# Fitting a minibinder to a Mycena lectin

This site on a lectin from Mycena mixes exposed hydrophobic side chains with hydroxyls, backbone groups and an aspartate, mostly on loops and strands. The chemical problem is to cover the greasy parts while compensating polar groups for the water they lose.

Target sequence: MLFHPISFALFALSLVHASPNPLPADGFLPSSIDVARRAPVPVKITSVASLNPVDTFSGTPPLEVLVGQAAAPPGDFGIWERSELSADKYVFQNLGTGQWIAVNKANNHLVTVNGASNATVFAVESAGGAEFVIKLPNADSVWEALFDGTSPIFGRIILRPASGSTLQRWTFA

Starting binder, 78 residues: MNYQETYEELKKDLKELTDDEKVIEEAAAIISYALRKAKYIEDPEELLEKLSKYVAKLFGLDFEKVKKVVMKVYKKTQ

The two are predicted to dock like this:
């Protein structure tokens, strides 16, 4: 099976060796838990800007991925099973719902979806110290906490160009 | 009362306010999220009143009816 639409978002890095996987850059790896390099690692993801956890609603997907505005323990809905598919490329599954983080292309919000094959692959890059930027591979599209004041208890996460803001910085625990 | 029981109770009660299944599901999701956080908040009833206004505006529901549902289920989670 040949994937050929457009090798658009592929590639900063790896024109590589004649391996069985000389694909355009790492952003084209299949999104599948079966190809994970190791067992999933449960993590809490915390916004540097708000000091509150990333979690989600329960219910029928797609549901928004949230960042709290009030300090509260995340519970199972704020624990994510992080699976490394290749070096620094991950998918995330919510412990409480079993749903996967993906991108709603209509509005660039992070949402949850059913099925590992529908998960979006993200790159995780050091931003110094224990802080990280989480992004689409080979694109200027990073996770950014969005607090627009309409909800009294949560913000959302959108993809935006990198700016260096603490709104775009995350820790893992 | 665990999270799933809370969510299902909310859906049952919200059916008295609307026949729209999507609104019922989304409102129940938002309210149950807030109820998960409520015991960690300094003034949970103030937060839940603000949340009830938010949900009512978002889905075009009557505020006082939404507030009744929210506060009823909140008391059960005490």
């Amino acid at each position: 099976m040949l994937f050929h639409p457009i090798s658009f978002a592929l590639f900063a890095l790896s024109l590589v060796h004649a391996s069985p996987n000389p694909l355009p850059a790492d952003g084209f790896l299949p999104s599948s838990i079966d190809v994970a390099r190791r067992a999933p690692v449960p993590v809490k993801i915390t916004s540097v800007a708000s000091l509150n956890p990333v979690d989600t609603f329960s219910g029928t997907p797609p549901l928004e991925v949230l960042v709290g505005q009030a300090a509260a323990p995340p519970g199972d809905f704020g624990i994510w099973e992080r699976s490394e598919l290749s070096a620094d490329k991950y998918v995330f599954q919510n412990l409480g719902t079993g749903q996967w983080i993906a991108v709603n292309k209509a509005n660039n919000h992070l949402v949850t979806v059913n099925g590992a094959s529908n998960a979006t692959v993200f790159a995780v890059e050091s931003a110094g110290g224990a802080e990280f930027v989480i992004k689409l591979p080979n694109a200027d599209s990073v996770w950014e906490a969005l607090f627009d004041g309409t909800s009294p208890i949560f913000g959302r996460i959108i993809l935006r160009p990198a700016s260096g803001s603490t709104l775009q910085r995350w820790t893992f625990a | 009362m665990n999270y799933q029981e809370t969510y299902e109770e909310l859906k049952k009660d919200l059916k008295e306010l609307t026949d729209d299944e999507k609104v019922i599901e989304e409102a129940a999701a938002i309210i149950s999220y807030a109820l998960r956080k409520a015991k960690y908040i300094e003034d949970p009833e103030e937060l839940l009143e603000k949340l009830s206004k938010y949900v009512a505006k978002l889905f075009g529901l009557d505020f006082e009816k939404v507030k009744k549902v929210v506060m009823k289920v909140y008391k059960k989670t005490q």

Every complex here is a model, so structures and binding outcomes alike are predictions, not measurements. Each step mutates the incumbent, the best binder so far. Residues belong to the binder unless assigned to the target.

## Step 1: Tyr3Lys, Leu51Tyr

Tyr3, in helix 1, touches target Phe77 and hydrogen-bonds to the target's Ser58 backbone. Leu51, in helix 3, rests on target Pro152. The variant ranks lower.

Lys3 bonds to the target's Gly96 backbone instead, and Tyr51 additionally reaches target Ile153 and Phe154. However, Ala29 and Leu47 lose packing, suggesting that the binder sits less snugly.

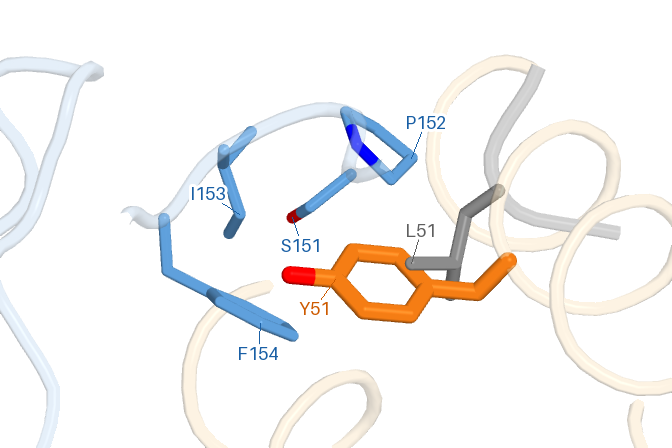
Leu51Tyr beside target Pro152, Ile153 and Phe154, with the old side chain gray, the new orange and the target blue. Each close-up shows one of several predicted models, with close polar atoms joined by dashes; the discussion ignores those that don't recur across predictions.

## Step 2: Glu25Asn, Tyr33Arg, Arg36Lys, Tyr54Trp

In helix 2, Glu25, Tyr33 and Arg36 hydrogen-bond to the target's Thr60, Asp55 and Thr56 backbone, respectively. Tyr54, in helix 3, lies along the target's Thr150–Phe154 loop.

Computed binding goes down sharply, and no reliable pose emerges. Tyr33 also covers target Phe57, Leu66, Ile153 and Phe154, so burying a charge there is one plausible cause.

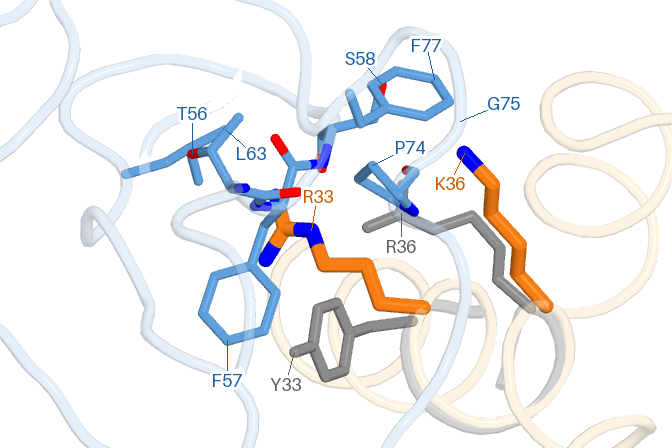
Tyr33Arg and Arg36Lys, overlaid on the earlier pose, near target Thr56, Phe57 and Phe77.

## Step 3: Ala29Tyr, Tyr54Ile

Ala29, in helix 2, sits against target Phe57, while Tyr54 covers the loop around target Pro152. The calculation strongly disfavors the pair and cannot place it confidently. Tyrosine may overfill the alanine's space, and isoleucine may cover too little of the loop.

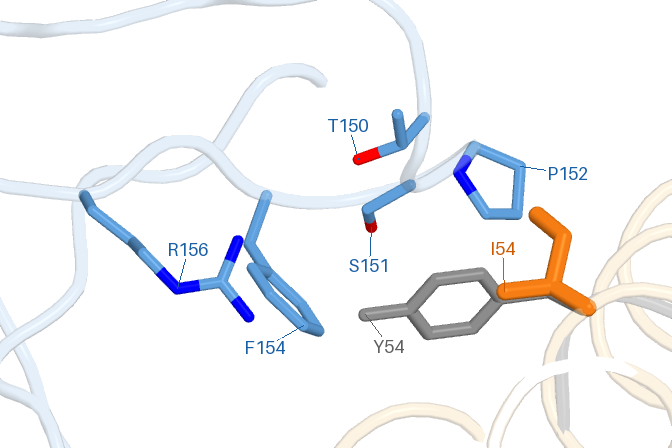
Tyr54Ile, superimposed on the earlier pose, beside target Thr150, Pro152 and Phe154.

## Step 4: Glu25Phe, Leu47Phe

Glu25 bonds to target Thr60, and Leu47, in helix 3, touches target Pro152 and Ile153. Computed binding goes up, making this the incumbent.

Phe25 finds no lasting partner, and Phe47 keeps only target Ile153. Elsewhere, Tyr7 and Ser32 gain hydrogen bonds to target Thr60 and Ser58, while Lys50, Leu51 and Tyr54 give up some packing. The benefit may come from a shift in how the binder sits.

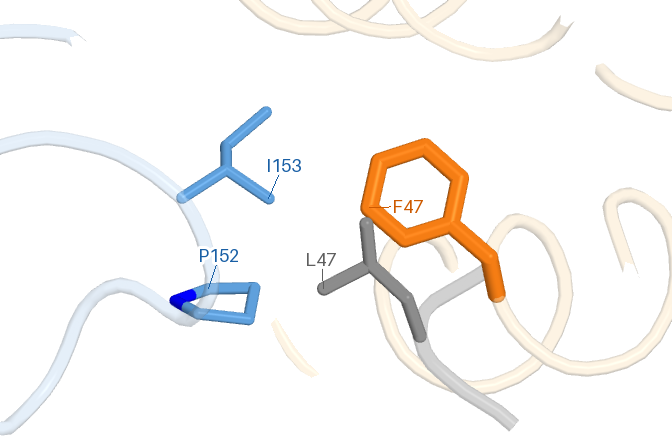
Leu47Phe next to target Pro152 and Ile153.

## Step 5: Ala29Ile, Ala34Pro

Ala29 meets target Phe57, while Ala34 only grazes target Ile153. The variant ranks far lower, with its placement uncertain. Proline probably disrupts helix 2, though crowding by isoleucine could also contribute.

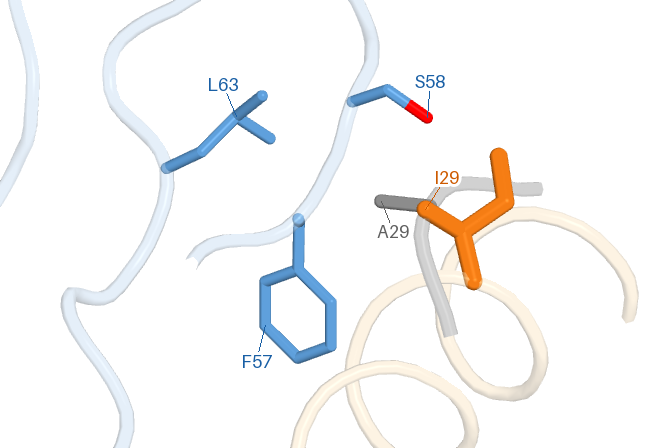
Ala29Ile, laid onto the earlier pose, near target Phe57, Ser58 and Leu63.

## Step 6: Phe25Glu, Ser32Gln, Glu46Lys, Phe59Asn

Of these residues, only Ser32 engages the lectin steadily, bonding to target Ser58. The set is computed to be favorable and is carried forward.

Gln32 keeps that bond, the restored Glu25 touches target Thr60, and Tyr33 and Tyr54 add packing against target Thr56 and Phe154. Better seating may explain the gain, but no single mutation can be credited.

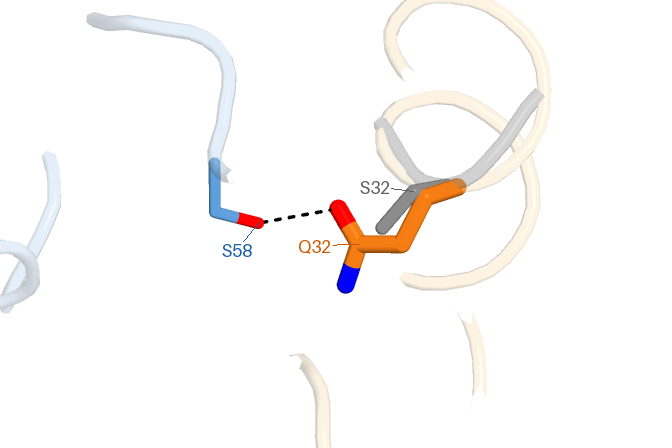
Ser32Gln beside target Ser58.

## Step 7: Tyr3Leu, Tyr33Phe, Arg36Leu, Tyr40Lys

Tyr3 touches target Phe77, and Tyr40, in helix 2, covers target Ala72 and Pro73. Tyr33 hydrogen-bonds to target Asp55, with which Arg36 now forms a salt bridge.

Computed binding drops steeply, leaving no trustworthy pose. Removing both the hydroxyl and the positive charge may leave the aspartate poorly compensated.

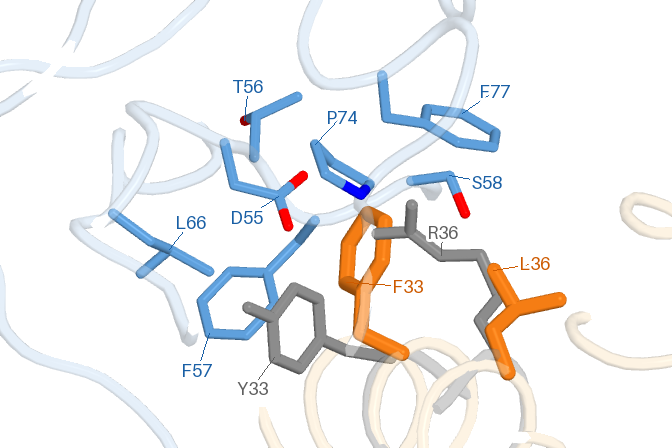
Tyr33Phe and Arg36Leu, overlaid on the earlier pose, around target Asp55, Phe57 and Phe77.

## Step 8: Tyr7Asn, Glu25His, Glu26Ser, Tyr40Leu

Tyr7, in helix 1, bonds to target Thr60, which Glu25 also touches. Glu26 brushes target Arg156, and Tyr40 lies over target Ala72 and Pro73.

This combination is strongly disfavored, and its geometry is unresolved. Losing tyrosines at separate edges of the interface could be responsible.

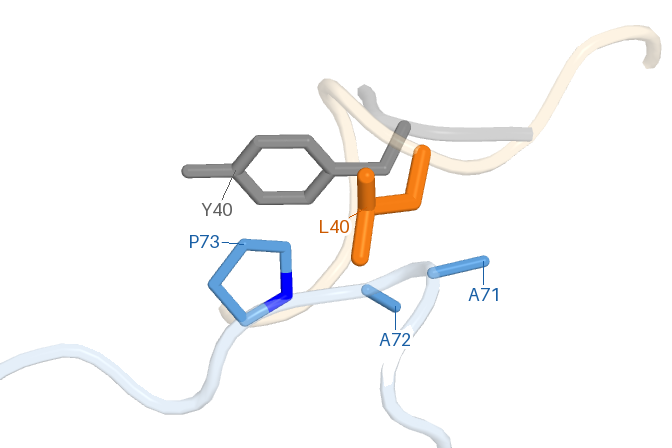
Tyr40Leu, placed on the earlier pose, by target Ala71, Ala72 and Pro73.

## Step 9: Tyr33Lys, Phe47Ile

Tyr33 spans the target's Asp55 and adjoining hydrophobic patch, while Phe47 leans on target Ile153. The result ranks far lower and has no dependable pose. Lysine could pair with an aspartate, but presumably cannot replace the ring's broad packing surface.

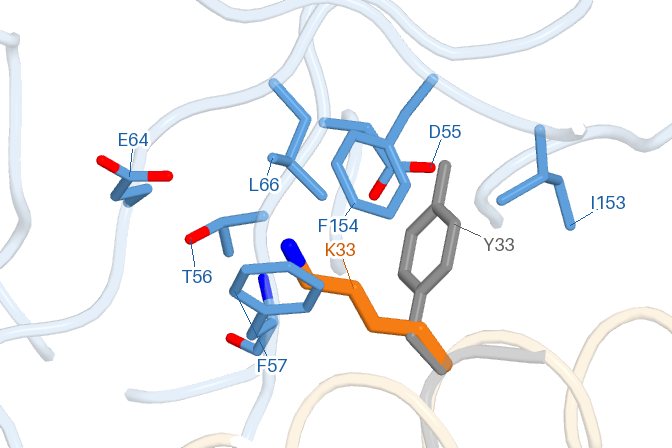
Tyr33Lys, superimposed on the earlier pose, among target Asp55, Phe57, Leu66 and Phe154.

## Step 10: Tyr7Arg, Lys37Leu

Tyr7 bonds to the side chain and backbone of target Thr60. Lys37, in helix 2, forms a salt bridge with target Asp55 and bonds to the target backbone at Ala72 and Pro73. Computed binding goes down.

Arg7 bonds to the target's Ser58 backbone instead. Leu37 packs against target Gln69, Ala72 and Ile153, but that probably cannot repay the lost polar bonds. Glu25 and Tyr33 also lose packing.

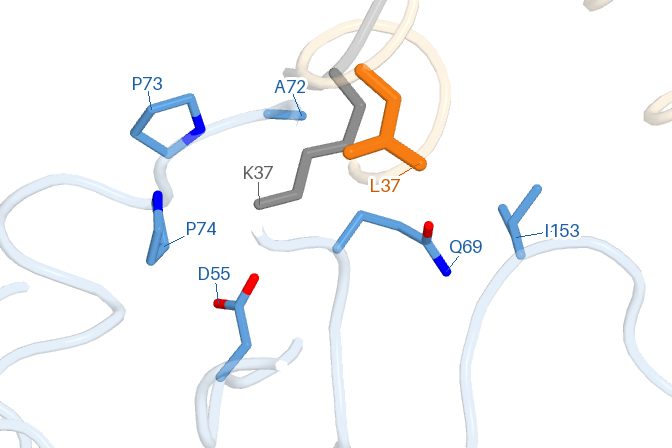
Lys37Leu near target Asp55, Gln69, Ala72 and Ile153.

## Step 11: Glu26Lys, Tyr33Gln

Glu26 scarcely reaches target Arg156, whereas Tyr33 nestles into the hydrophobic patch. The pair is computed to be highly unfavorable, with no convincing placement. Glutamine likely underfills the ring's site, and Lys26 may be repelled by the target's arginine.

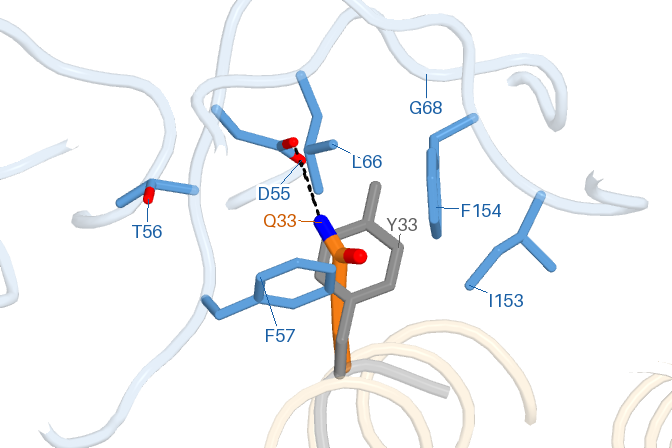
Tyr33Gln amid target Asp55, Phe57, Leu66 and Ile153.

## Step 12: Gln4Leu, Thr77Val

Neither Gln4, in helix 1, nor Thr77, in helix 4, has a persistent target contact. The variant ranks higher and becomes the incumbent.

The new residues have none either, so contacts do not explain the gain. More hydrophobic side chains might stabilize the binder's own fold.

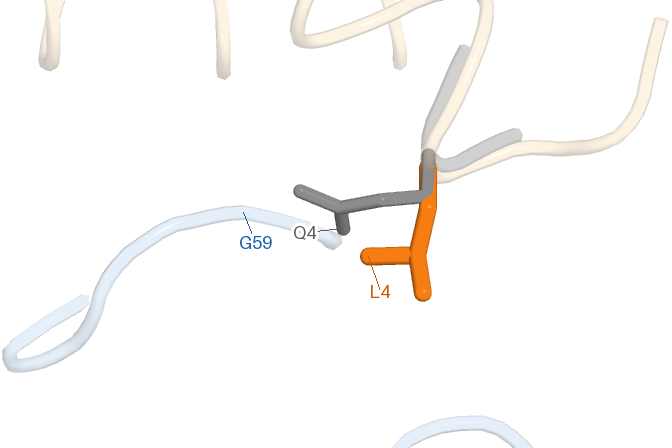
Gln4Leu shown with target Gly59.

## Step 13: Arg36Gly, Lys37Asn

Arg36 and Lys37 both form salt bridges with target Asp55 and bond to the target's backbone. Computed binding falls a long way, and the pose becomes uncertain. Losing both charges is a likely cause, and glycine may also loosen the helix.

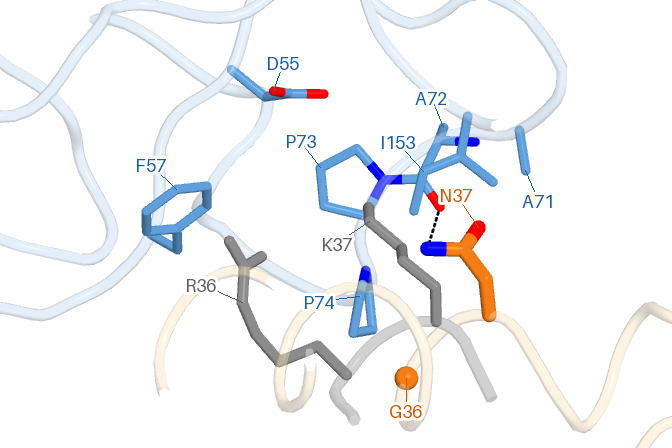
Lys37Asn and Arg36Gly near target Asp55, Ala72 and Pro73.

## Step 14: Tyr33Leu, Leu51Phe

Tyr33 bonds to target Asp55 from within the hydrophobic patch, and Leu51 touches target Pro152. The calculation heavily disfavors the variant and settles on no clear pose. Hydrophobicity alone may be insufficient at position 33, although extra bulk at 51 could share the blame.

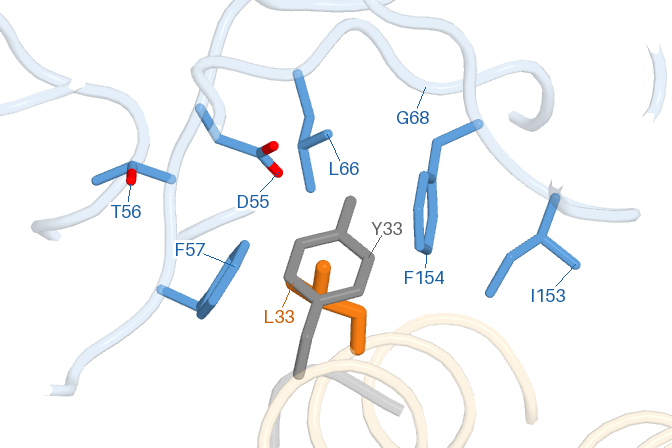
Tyr33Leu among target Asp55, Phe57, Ile153 and Phe154.

## Step 15: Ala29Ile, Tyr54Asn

Ala29 now fits against target Phe57 and Leu63, while Tyr54 lines the target's Pro152 loop. This design ranks far lower and cannot be positioned reliably. As in step 3, a small residue grows and a large one shrinks, plausibly creating a clash and a gap.

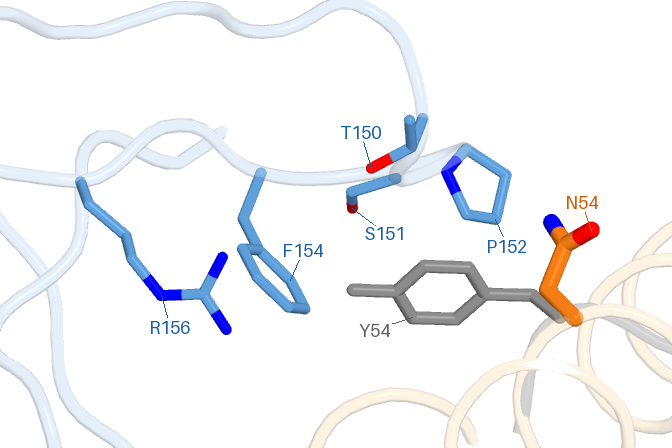
Tyr54Asn, overlaid on the earlier pose, beside target Ser151, Pro152 and Phe154.

## Step 16: Arg36Tyr, Lys50Arg

Arg36 engages target Asp55, Thr56 and Phe77, whereas Lys50, in helix 3, just skims target Pro152. Computed binding goes far down, without a credible pose. Since Lys50Arg is conservative and peripheral, losing Arg36's charge and hydrogen bonding is the likelier cause.

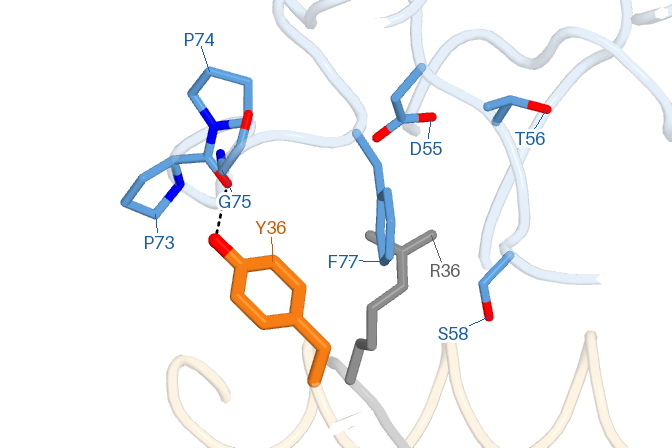
Arg36Tyr near target Asp55, Thr56 and Phe77.

## Step 17: Tyr33Phe, Tyr54Ile

Tyr33 offers its hydroxyl to target Asp55, and Tyr54 contacts target Thr150, Ser151, Pro152 and Phe154. The pair is computed to be very unfavorable.

Phe33 retains most of the packing but lacks the hydrogen bond, and Ile54 reaches only target Pro152. Tyr7's bonds and Glu25's packing at target Thr60 also disappear. Both the hydroxyl and the loop coverage may matter, but their effects are not separated.

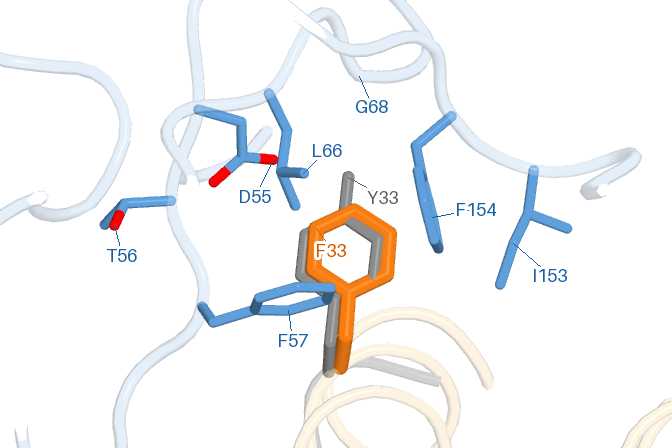
Tyr33Phe beside target Asp55, Phe57, Leu66 and Phe154.

## The resulting design and what this target wants

The best design comes from step 12 and ranks far higher than the start, with a confidently predicted interface. It carries Gln4Leu, Ser32Gln, Glu46Lys, Leu47Phe, Phe59Asn and Thr77Val.

Final sequence: MNYLETYEELKKDLKELTDDEKVIEEAAAIIQYALRKAKYIEDPEKFLEKLSKYVAKLNGLDFEKVKKVVMKVYKKVQ

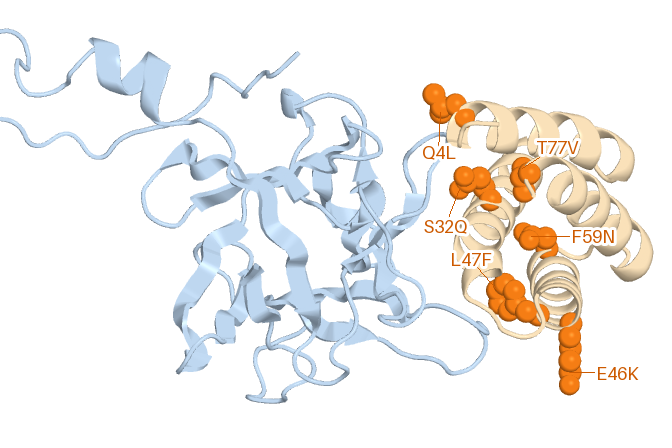
The final complex, with the target pale blue, the binder pale orange and side chains that differ from the start as orange spheres.

The predictions favor an interface centered on helix 2. Tyr33 supplies a ring for the hydrophobic patch and a hydroxyl for target Asp55, while Arg36 and Lys37 meet that aspartate with positive charges. A small Ala29 fits against target Phe57, and a broad Tyr54 covers the target's Pro152 loop.

Around this core, they favor hydrogen bonds from Tyr7 and Gln32 to target Thr60 and Ser58, plus aromatic packing from Tyr3, Tyr40 and Phe47. They disfavor variants that replace Tyr33 or Tyr54, enlarge Ala29 or Leu51, remove either positive charge, or put proline or glycine into helix 2. Because the mutations come in groups, these individual preferences remain inferences, but every predicted gain leaves the core residues intact and changes the rim or positions beyond it.